Biochemist: The target is a PTS EIIB type-3 domain-containing protein from Bacillota: MKILILCATGTSSNIVVESVKKAVGDLNIKIAAKGIEEIEDNVESCDLILLGPQIKYKLETVQKVVEDKNIPVGIIDSMDYGLCRGEEILNKAIQLISLFKGE

The starting binder is an antibody Fv: VH: EVQLVQSGAEVKKPGESLKISCKGSGYSFTVAIIGWVRQMPGKGLEWMGDILAGKGATTYSEKFKVQVTISADKSISTAYLQWSSLKASDTAMYYCARALPNVFKPYLRYYDYWGQGTLVTVSS VL: DIVMTQTPLSLSVTPGQPASISCRSSQSVVDSDGDNWLHWYLQKPGQSPQLLIYKASNRDSGVPDRFSGSGSGTDFTLKISRVEAEDVGVYYCSQGLQDPITFGQGTKVEIK

Structure prediction before any mutation:
């Protein structure tokens, strides 16, 4: 399972991304964090894309980039992001992969 | 290019069953929401319900909840609208439409692509 | 249910002149992030609806810039700065905030 987190510059995503990675623990889940400009090079084998709330206006752009790649796209809740709720973000991500991809 | 292609026009009698289809192409069907919208002759648009195409989870307008069944077959990228027993008042144009959600808030939506419509005529 | 009310229900416009359509919702269509889940669709004669404006003010791809959406909360406006013959049809506002999705009654735009 691979989750790609996109942020505007990456600085604030380091704190939240590390919180999510800590919550992963021993689970077989890969967390990648990239700037939005790196999306095309990083969507291979990706199961979910999450946007930081600061780039929520890019949702439609990201959806078009992955339109035929079977990748659900979501925006991290601004409260969870601001409070670095990595476990909440991860648990929701796992549930959403199951809900939208069906299996 | 994104397309939603609906099955052809239907002429039916009251009490007959019917299943109409909406086939998607040019996008990932399983991450989409497909909605069904009714337009009675000379009238406006009425939302009937949605399906999350991947898992098959459905929501219905209370008006249509017991009258139709919404389903999908993701292996052929197709959504369905089905009646077990048609009434003359079901005579209408039926549209399918696509939404791509923020998956954290899938209830927030707008329809960016629409099918061409299926005219259903029910008369004795 | 959120009731959507359009005014006027019919509009006859001289080509090249502006047009304005109002849409009012019975309750706020603003989500927790401050986005307005109010959309505009056009149904041209004999065609299916097509998206014009999403989330109050965002033009869909390929929609000419003479179309603009504005407003917030419960009061919204679609403006056509210069009506052309191809703009004829029925315009619907719709809210996408909550189930059931609801539409306005439609505004029929004609050229006179």
């Amino acid at each position: 399972m691979k989750i790609l987190i996109l942020c505007a510059t990456g600085t604030s995503s380091n704190i939240v991304v590390e919180s999510v990675k800590k919550a992963v623990g021993d689970l077989n889940i890969k967390i990648a964090a990239k700037g939005i400009e790196e999306i095309e090079d990083n969507v291979e084998s990706c199961d979910l894309i999450l946007l930081g709330p600061q780039i929520k206006y890019k949702l439609e752009t990201v959806q078009k980039v992955v339109e035929d790649k079977n990748i659900p796209v979501g925006i991290i809740d601004s409260m969870d992001y601001g409070l670095c709720r990595g476990e909440e973000i991860l648990n929701k991500a796992i549930q959403l992969i199951s809900l939208f991809k069906g299996e | 290019e994104v397309q939603l292609v609906q099955s052809g026009a239907e002429v039916k009698k009251p009490g007959e069953s019917l299943k109409i289809s909406c086939k998607g192409s040019g996008y990932s069907f399983t991450v989409a929401i497909i909605g069904w919208v009714r337009q009675m002759p000379g009238k406006g648009l009425e939302w009937m319900g949605d399906i999350l195409a991947g898992k098959g989870a459905t929501t219905y307008s209370e008006k249509f909840k017991v009258q139709v069944t919404i389903s999908a077959d993701k292996s052929i990228s197709t959504a369905y609208l089905q009646w077990s027993s048609l009434k003359a008042s079901d005579t209408a144009m039926y549209y399918c439409a696509r939404a791509l959600p923020n998956v954290f808030k899938p209830y927030l939506r707008y329809y960016d692509y629409w099918g061409q419509g299926t005219l259903v005529t029910v008369s004795s | 249910d959120i009731v959507m009310t359009q005014t006027p229900l019919s509009l006859s416009v001289t080509p090249g002149q502006p047009a304005s359509i109002s849409c009012r919702s019975s309750q706020s269509v603003v989500d927790s992030d401050g986005d307005n889940w109010l959309h505009w669709y056009l149904q041209k004669p004999g065609q299916s609806p097509q998206l014009l404006i999403y989330k109050a003010s965002n033009r869909d791809s390929g929609v000419p810039d003479r179309f603009s959406g504005s407003g917030s909360g419960t009061d919204f406006t679609l403006k056509i700065s210069r009506v052309e013959a191809e703009d004829v049809g029925v315009y619907y506002c719709s809210q996408g905030l909550q189930d059931p999705i609801t539409f306005g009654q439609g505004t029929k735009v004609e050229i006179k």

Where do they meet?

Structural biologist: Mainly along the target's Asn70 to Ile76 stretch and neighbouring helices. Binder residues carry H: or L: for heavy or light chain, target residues have no prefix, and numbering is sequential along each chain. All structures and binding changes here are computed, not measured. Each round edits the best design so far, the parent sequence, which only a better variant replaces.

Biochemist: How do H:p.Val31Thr, H:p.Asn102Asp and H:p.Tyr107Asp fare together?

Structural biologist: H:Val31 touches Asn70, Ile71 and Pro72. H:Asn102 lies against Gly74 and Ile75, hydrogen-bonding to the latter's backbone, while H:Tyr107 has no consistent partner. Predicted binding is about the same. H:Thr31 loses Ile71, but H:Asp102 preserves the asparagine's contacts and H:Asp107 stays free, which may explain the tolerance.

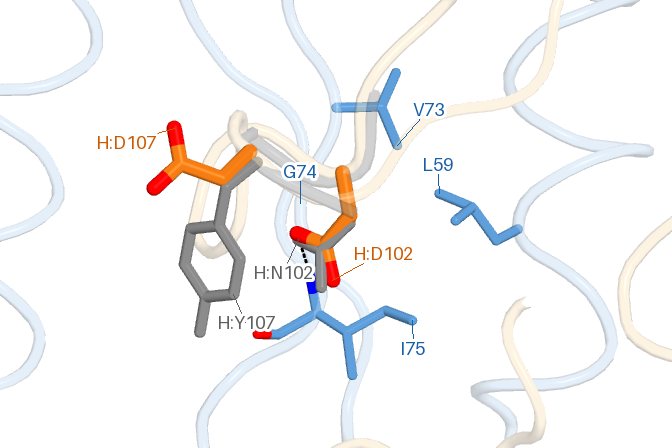
H:p.Asn102Asp and H:p.Tyr107Asp with Val73, Gly74 and Ile75, showing old side chains gray, new ones orange and target residues blue. Here and below, any dashes link polar atoms that lie close in one sampled model; some don't hold up in repeat predictions, and the text doesn't count them.

Biochemist: What about H:p.Thr30Val?

Structural biologist: H:Thr30 hydrogen-bonds to Asn70. Predicted affinity holds level. Valine, lacking a hydroxyl, simply rests against Asn70, and a new bond from H:Ser28 to that residue may compensate.

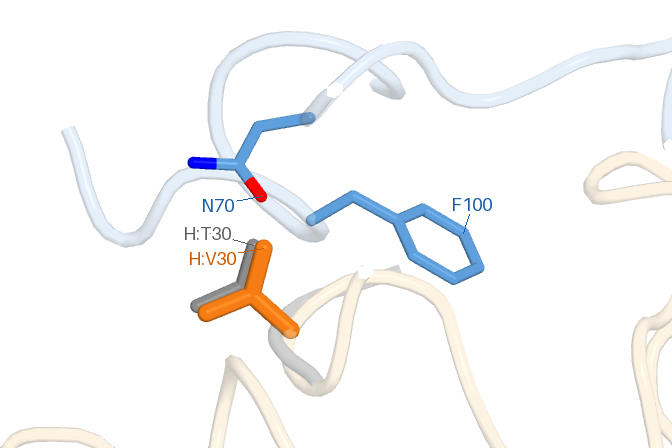
H:p.Thr30Val with target Asn70 and Phe100.

Biochemist: And H:p.Thr30Asn, H:p.Lys55Val and H:p.Asn102His?

Structural biologist: The old residues meet Asn70, Leu99 and the Gly74–Ile75 pair, respectively. The variant roughly matches the parent sequence in silico. H:Asn30 grazes Asn70 and Phe100, H:Val55 adds Phe100, and H:His102 adds Leu59. However, H:Arg98 approaches the similarly positive Lys64, possibly offsetting those gains.

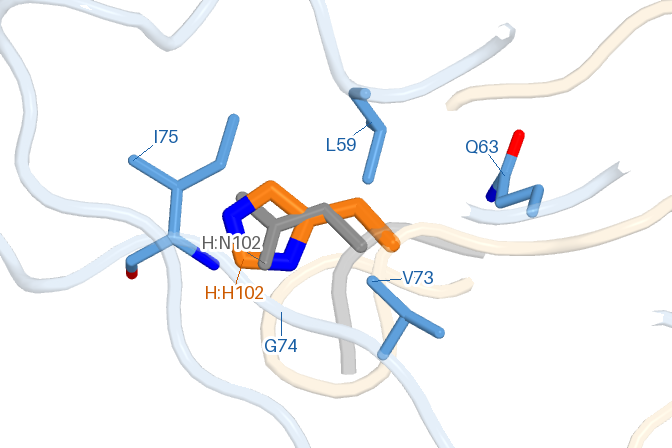
H:p.Asn102His with target Leu59, Gly74 and Ile75.

Biochemist: What does H:p.Thr30Asn do alone?

Structural biologist: It replaces the threonine bonded to Asn70. Predicted binding is stronger, so this becomes the parent sequence. H:Asn30 only brushes Asn70 and Phe100, while H:Val31 trades Ile71 for Phe100. These contacts don't clearly explain the gain.

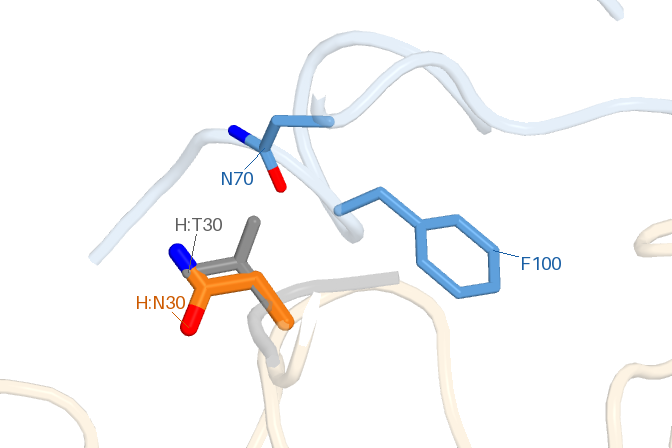
H:p.Thr30Asn with target Asn70 and Phe100.

Biochemist: How about the round with H:p.Asn102Asp and H:p.Phe104Trp?

Structural biologist: H:Asn102 meets Gly74 and Ile75, and H:Phe104 sits among Leu50, Gly74, Ile75, Lys92 and Leu96. The modelled interface improves, and both edits carry forward. H:Asp102 keeps the same contacts. H:Trp104 loses Gly74 but reaches Ile76, Asp77 and Ile89, and its backbone bonds to Lys92. The larger ring plausibly fills this mostly hydrophobic patch better, though neither edit is isolated.

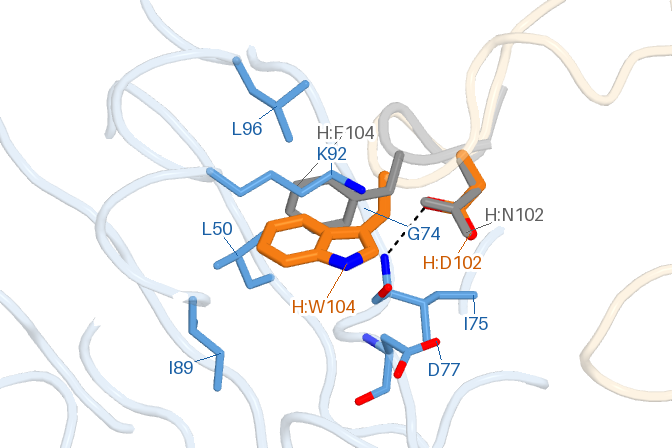
H:p.Phe104Trp and H:p.Asn102Asp with target Leu50, Ile75, Ile89, Lys92 and Leu96.

Biochemist: And H:p.Val103Trp with L:p.Tyr54Phe?

Structural biologist: H:Val103 touches Pro72, Val73 and Phe100, pairing backbones with Val73, while L:Tyr54 hydrogen-bonds to Glu60. Predicted affinity falls. Tryptophan keeps the backbone bond but no longer nestles against Val73, and L:Phe54 lets go of Glu60. Either the added bulk or the missing hydroxyl could be responsible.

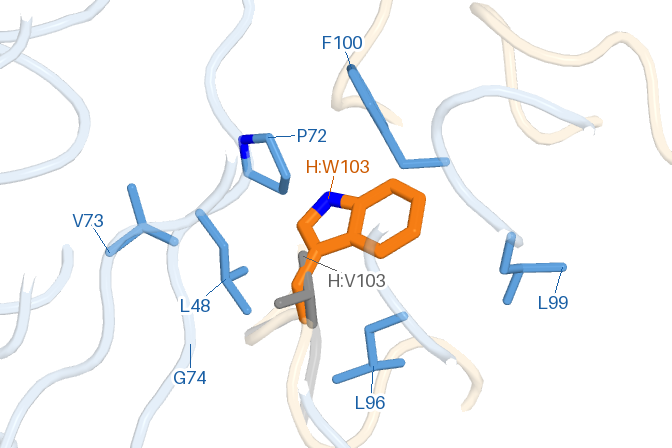
H:p.Val103Trp with target Pro72, Val73 and Phe100.

Biochemist: What happens with H:p.Leu52Asp?

Structural biologist: H:Leu52, in CDR-H2, leans on Leu99 and Phe100. The variant is far less likely to bind, by the model. No reliable complex emerges, probably because a carboxylate is costly to bury against those nonpolar side chains.

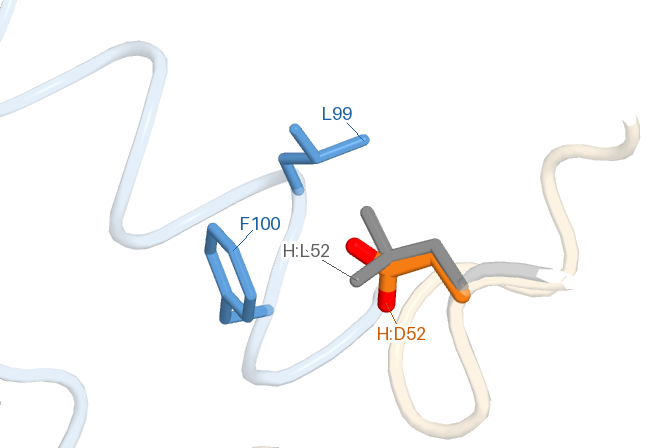
H:p.Leu52Asp overlaid on the parent sequence's pose, with target Leu99 and Phe100.

Biochemist: And H:p.Val31Thr by itself?

Structural biologist: H:Val31 currently contacts Asn70, Ile71 and Pro72. Predicted binding is essentially unchanged, so valine stays. Threonine keeps those partners, presumably because its branched shape resembles valine's.

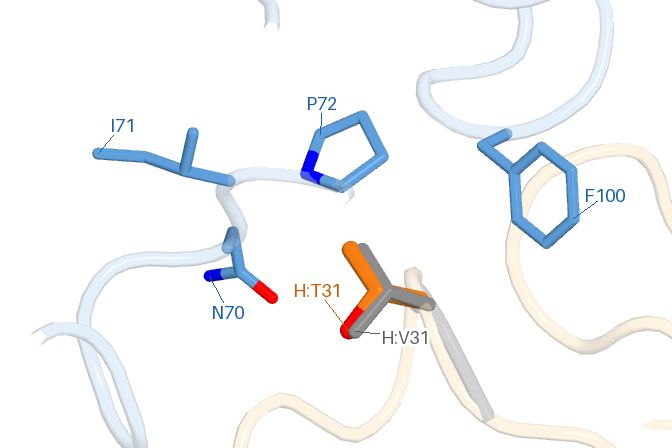
H:p.Val31Thr with target Asn70, Ile71, Pro72 and Phe100.

Biochemist: What about H:p.Val31Ile with H:p.Asp102Tyr?

Structural biologist: The valine lies along Asn70 to Pro72, and the aspartate against Gly74 and Ile75. This pair heavily underperforms in silico, and the binder cannot be placed with confidence. Both side chains grow, so crowding is plausible at either position.

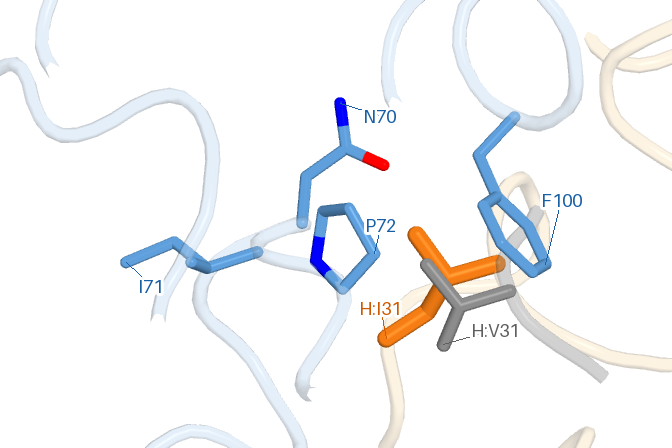
H:p.Val31Ile with target Asn70, Ile71, Pro72 and Phe100.

Biochemist: How do H:p.Ile33Tyr, H:p.Ala53Thr and H:p.Ala57Ile fare?

Structural biologist: None of the old residues touches the target consistently. Predicted affinity rises, and all three edits join the parent sequence. Only H:Ile57 reaches the target, skimming Leu99. Nearby, H:Phe29's backbone gains a bond to Asn70 and H:Lys55 bonds to Ser98's backbone, though H:Tyr110 loses its bond to Glu60. The benefit may be indirect, through loop shape, and no single edit can be credited.

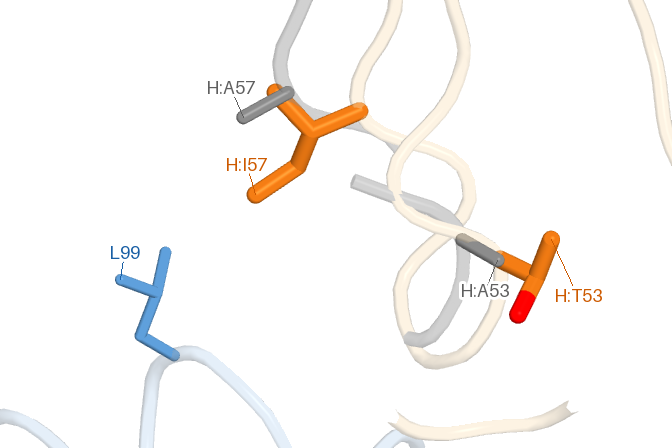
H:p.Ala57Ile and H:p.Ala53Thr with target Leu99.

Biochemist: And the round with H:p.Asn30Thr, H:p.Asp102Asn and H:p.Trp104Phe?

Structural biologist: These restore starting residues. H:Asn30 now engages Asn70, H:Asp102 meets Gly74 and Ile75, and H:Trp104 spans the hydrophobic patch. Predicted binding is much weaker. H:Thr30 bonds to Asn70 and H:Asn102 retains the aspartate's contacts, but H:Phe104 gives up Gly74, Asp77, Ile89 and the bond to Lys92. Reduced coverage there is a likely contributor, although the edits aren't separated.

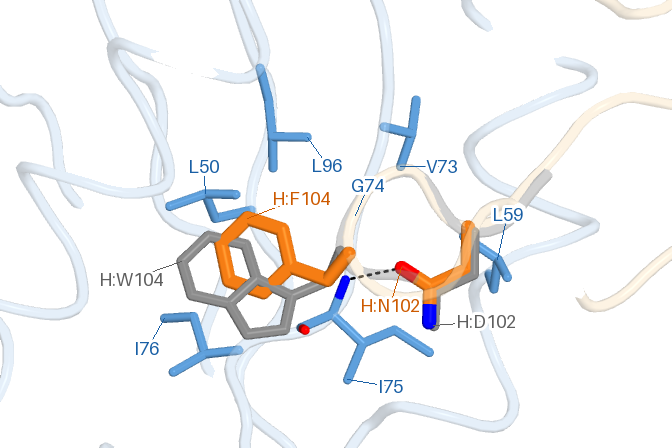
H:p.Trp104Phe and H:p.Asp102Asn with target Leu50, Gly74, Ile75 and Leu96.

Biochemist: What do H:p.Gly54Tyr and H:p.Lys55Tyr do?

Structural biologist: H:Gly54 is just within reach of Phe100 and Gly102. H:Lys55 lies against Ser98 and Leu99, bonding to Ser98's backbone. The modelled interface deteriorates sharply. The tyrosines meet Phe100 and Leu99, but the binder shifts, losing the Ser98 bond and CDR-H1 bonds to Val66, Glu67 and Asn70. Two rings may be more than this loop can accommodate.

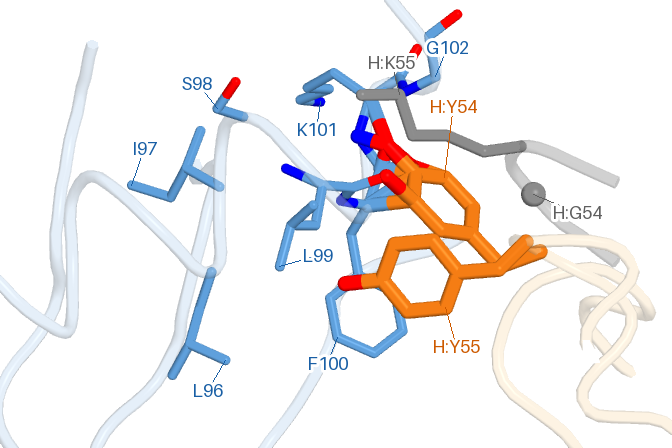
H:p.Gly54Tyr and H:p.Lys55Tyr with target Ser98, Leu99, Phe100 and Gly102.

Biochemist: What about H:p.Trp104Lys?

Structural biologist: The tryptophan contacts Leu50, Gly74 through Asp77, Ile89, Lys92 and Leu96. Predicted affinity falls steeply, with no dependable binding geometry. Lysine presumably cannot replace the broad ring, and it would bring positive charge among hydrophobic residues and near Lys92.

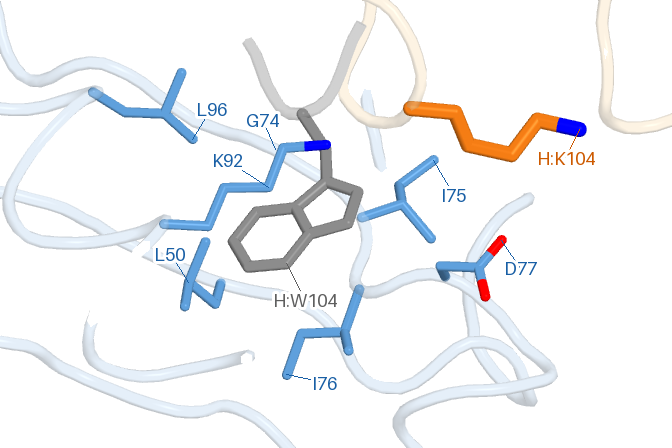
H:p.Trp104Lys overlaid on the parent sequence's pose, with target Leu50, Ile75, Lys92 and Leu96.

Biochemist: And H:p.Asp102Ile with H:p.Trp104Phe?

Structural biologist: H:Asp102 bonds to Ile75's backbone, beside the patch that H:Trp104 covers. By the model, this variant is much less likely to bind, and its placement is uncertain. Isoleucine's side chain cannot hydrogen-bond and phenylalanine offers less surface, so either or both could matter.

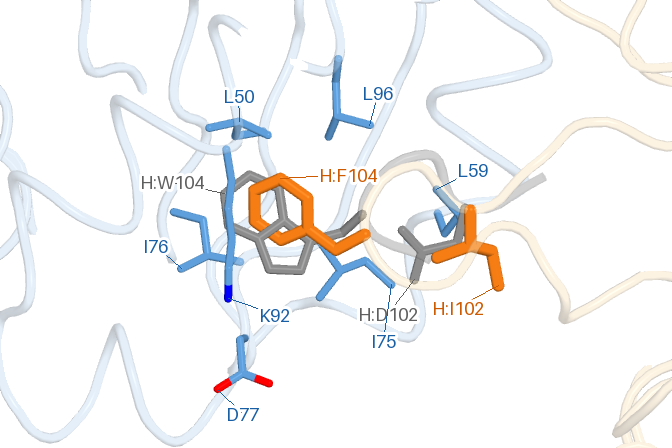
H:p.Trp104Phe and H:p.Asp102Ile with target Leu50, Leu59, Ile75 and Leu96.

Biochemist: How does H:p.Val31Asp fare?

Structural biologist: H:Val31 is tucked against Asn70, Ile71, Pro72 and Phe100. Predicted binding is far weaker, leaving no trustworthy contacts to inspect. Since neutral, polar threonine is tolerated here, the likely trouble is burying a charge or losing the branched shape.

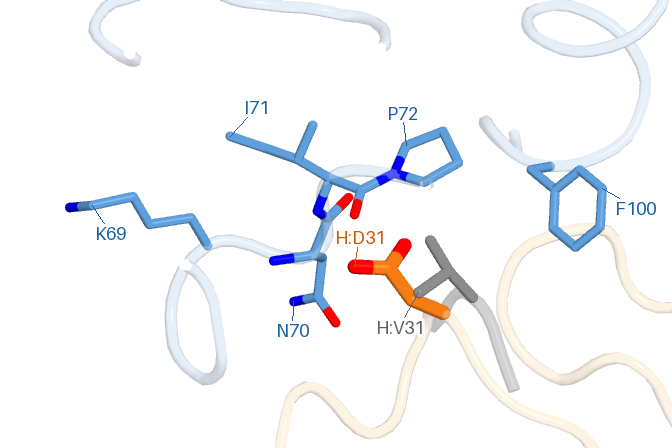
H:p.Val31Asp overlaid on the parent sequence's pose, with target Asn70, Ile71, Pro72 and Phe100.

Biochemist: Which design is best overall?

Structural biologist: The one carrying H:p.Thr30Asn, H:p.Ile33Tyr, H:p.Ala53Thr, H:p.Ala57Ile, H:p.Asn102Asp and H:p.Phe104Trp. It far outperforms the start in silico, with a confidently predicted interface. Its sequence is: VH: EVQLVQSGAEVKKPGESLKISCKGSGYSFNVAYIGWVRQMPGKGLEWMGDILTGKGITTYSEKFKVQVTISADKSISTAYLQWSSLKASDTAMYYCARALPDVWKPYLRYYDYWGQGTLVTVSS VL: DIVMTQTPLSLSVTPGQPASISCRSSQSVVDSDGDNWLHWYLQKPGQSPQLLIYKASNRDSGVPDRFSGSGSGTDFTLKISRVEAEDVGVYYCSQGLQDPITFGQGTKVEIK

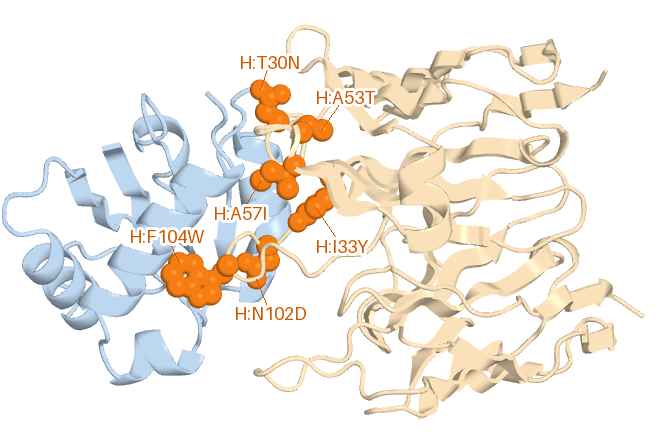
The whole final complex, with the target pale blue, the binder pale orange and side chains that differ from the start as orange spheres.

Biochemist: So what does this target want from a binder?

Structural biologist: The predictions favor hydrophobic contact framed by hydrogen bonds to the target's backbone. In CDR-H3, that means a large aromatic, H:Trp104, among Leu50, Ile75, Ile89 and Leu96. Beside it, H:Val103 pairs with Val73, and a compact polar residue such as H:Asp102 bonds to Ile75.

In CDR-H1, they favor a small, uncharged, branched residue like H:Val31 against Pro72, with H:Ser28 and H:Asn30 bonding around Asn70. In CDR-H2, they favor nonpolar H:Leu52 against Leu99 and Phe100. The supporting trio of H:Tyr33, H:Thr53 and H:Ile57 is worth keeping despite little direct contact.

The clearest thing to avoid is charge in place of H:Val31, H:Leu52 or H:Trp104. Less certainly, because the edits come in combinations, the predictions also disfavor tyrosine or isoleucine replacing H:Asp102, bulky rings replacing H:Gly54, H:Lys55 or H:Val103, and removal of the L:Tyr54 hydroxyl.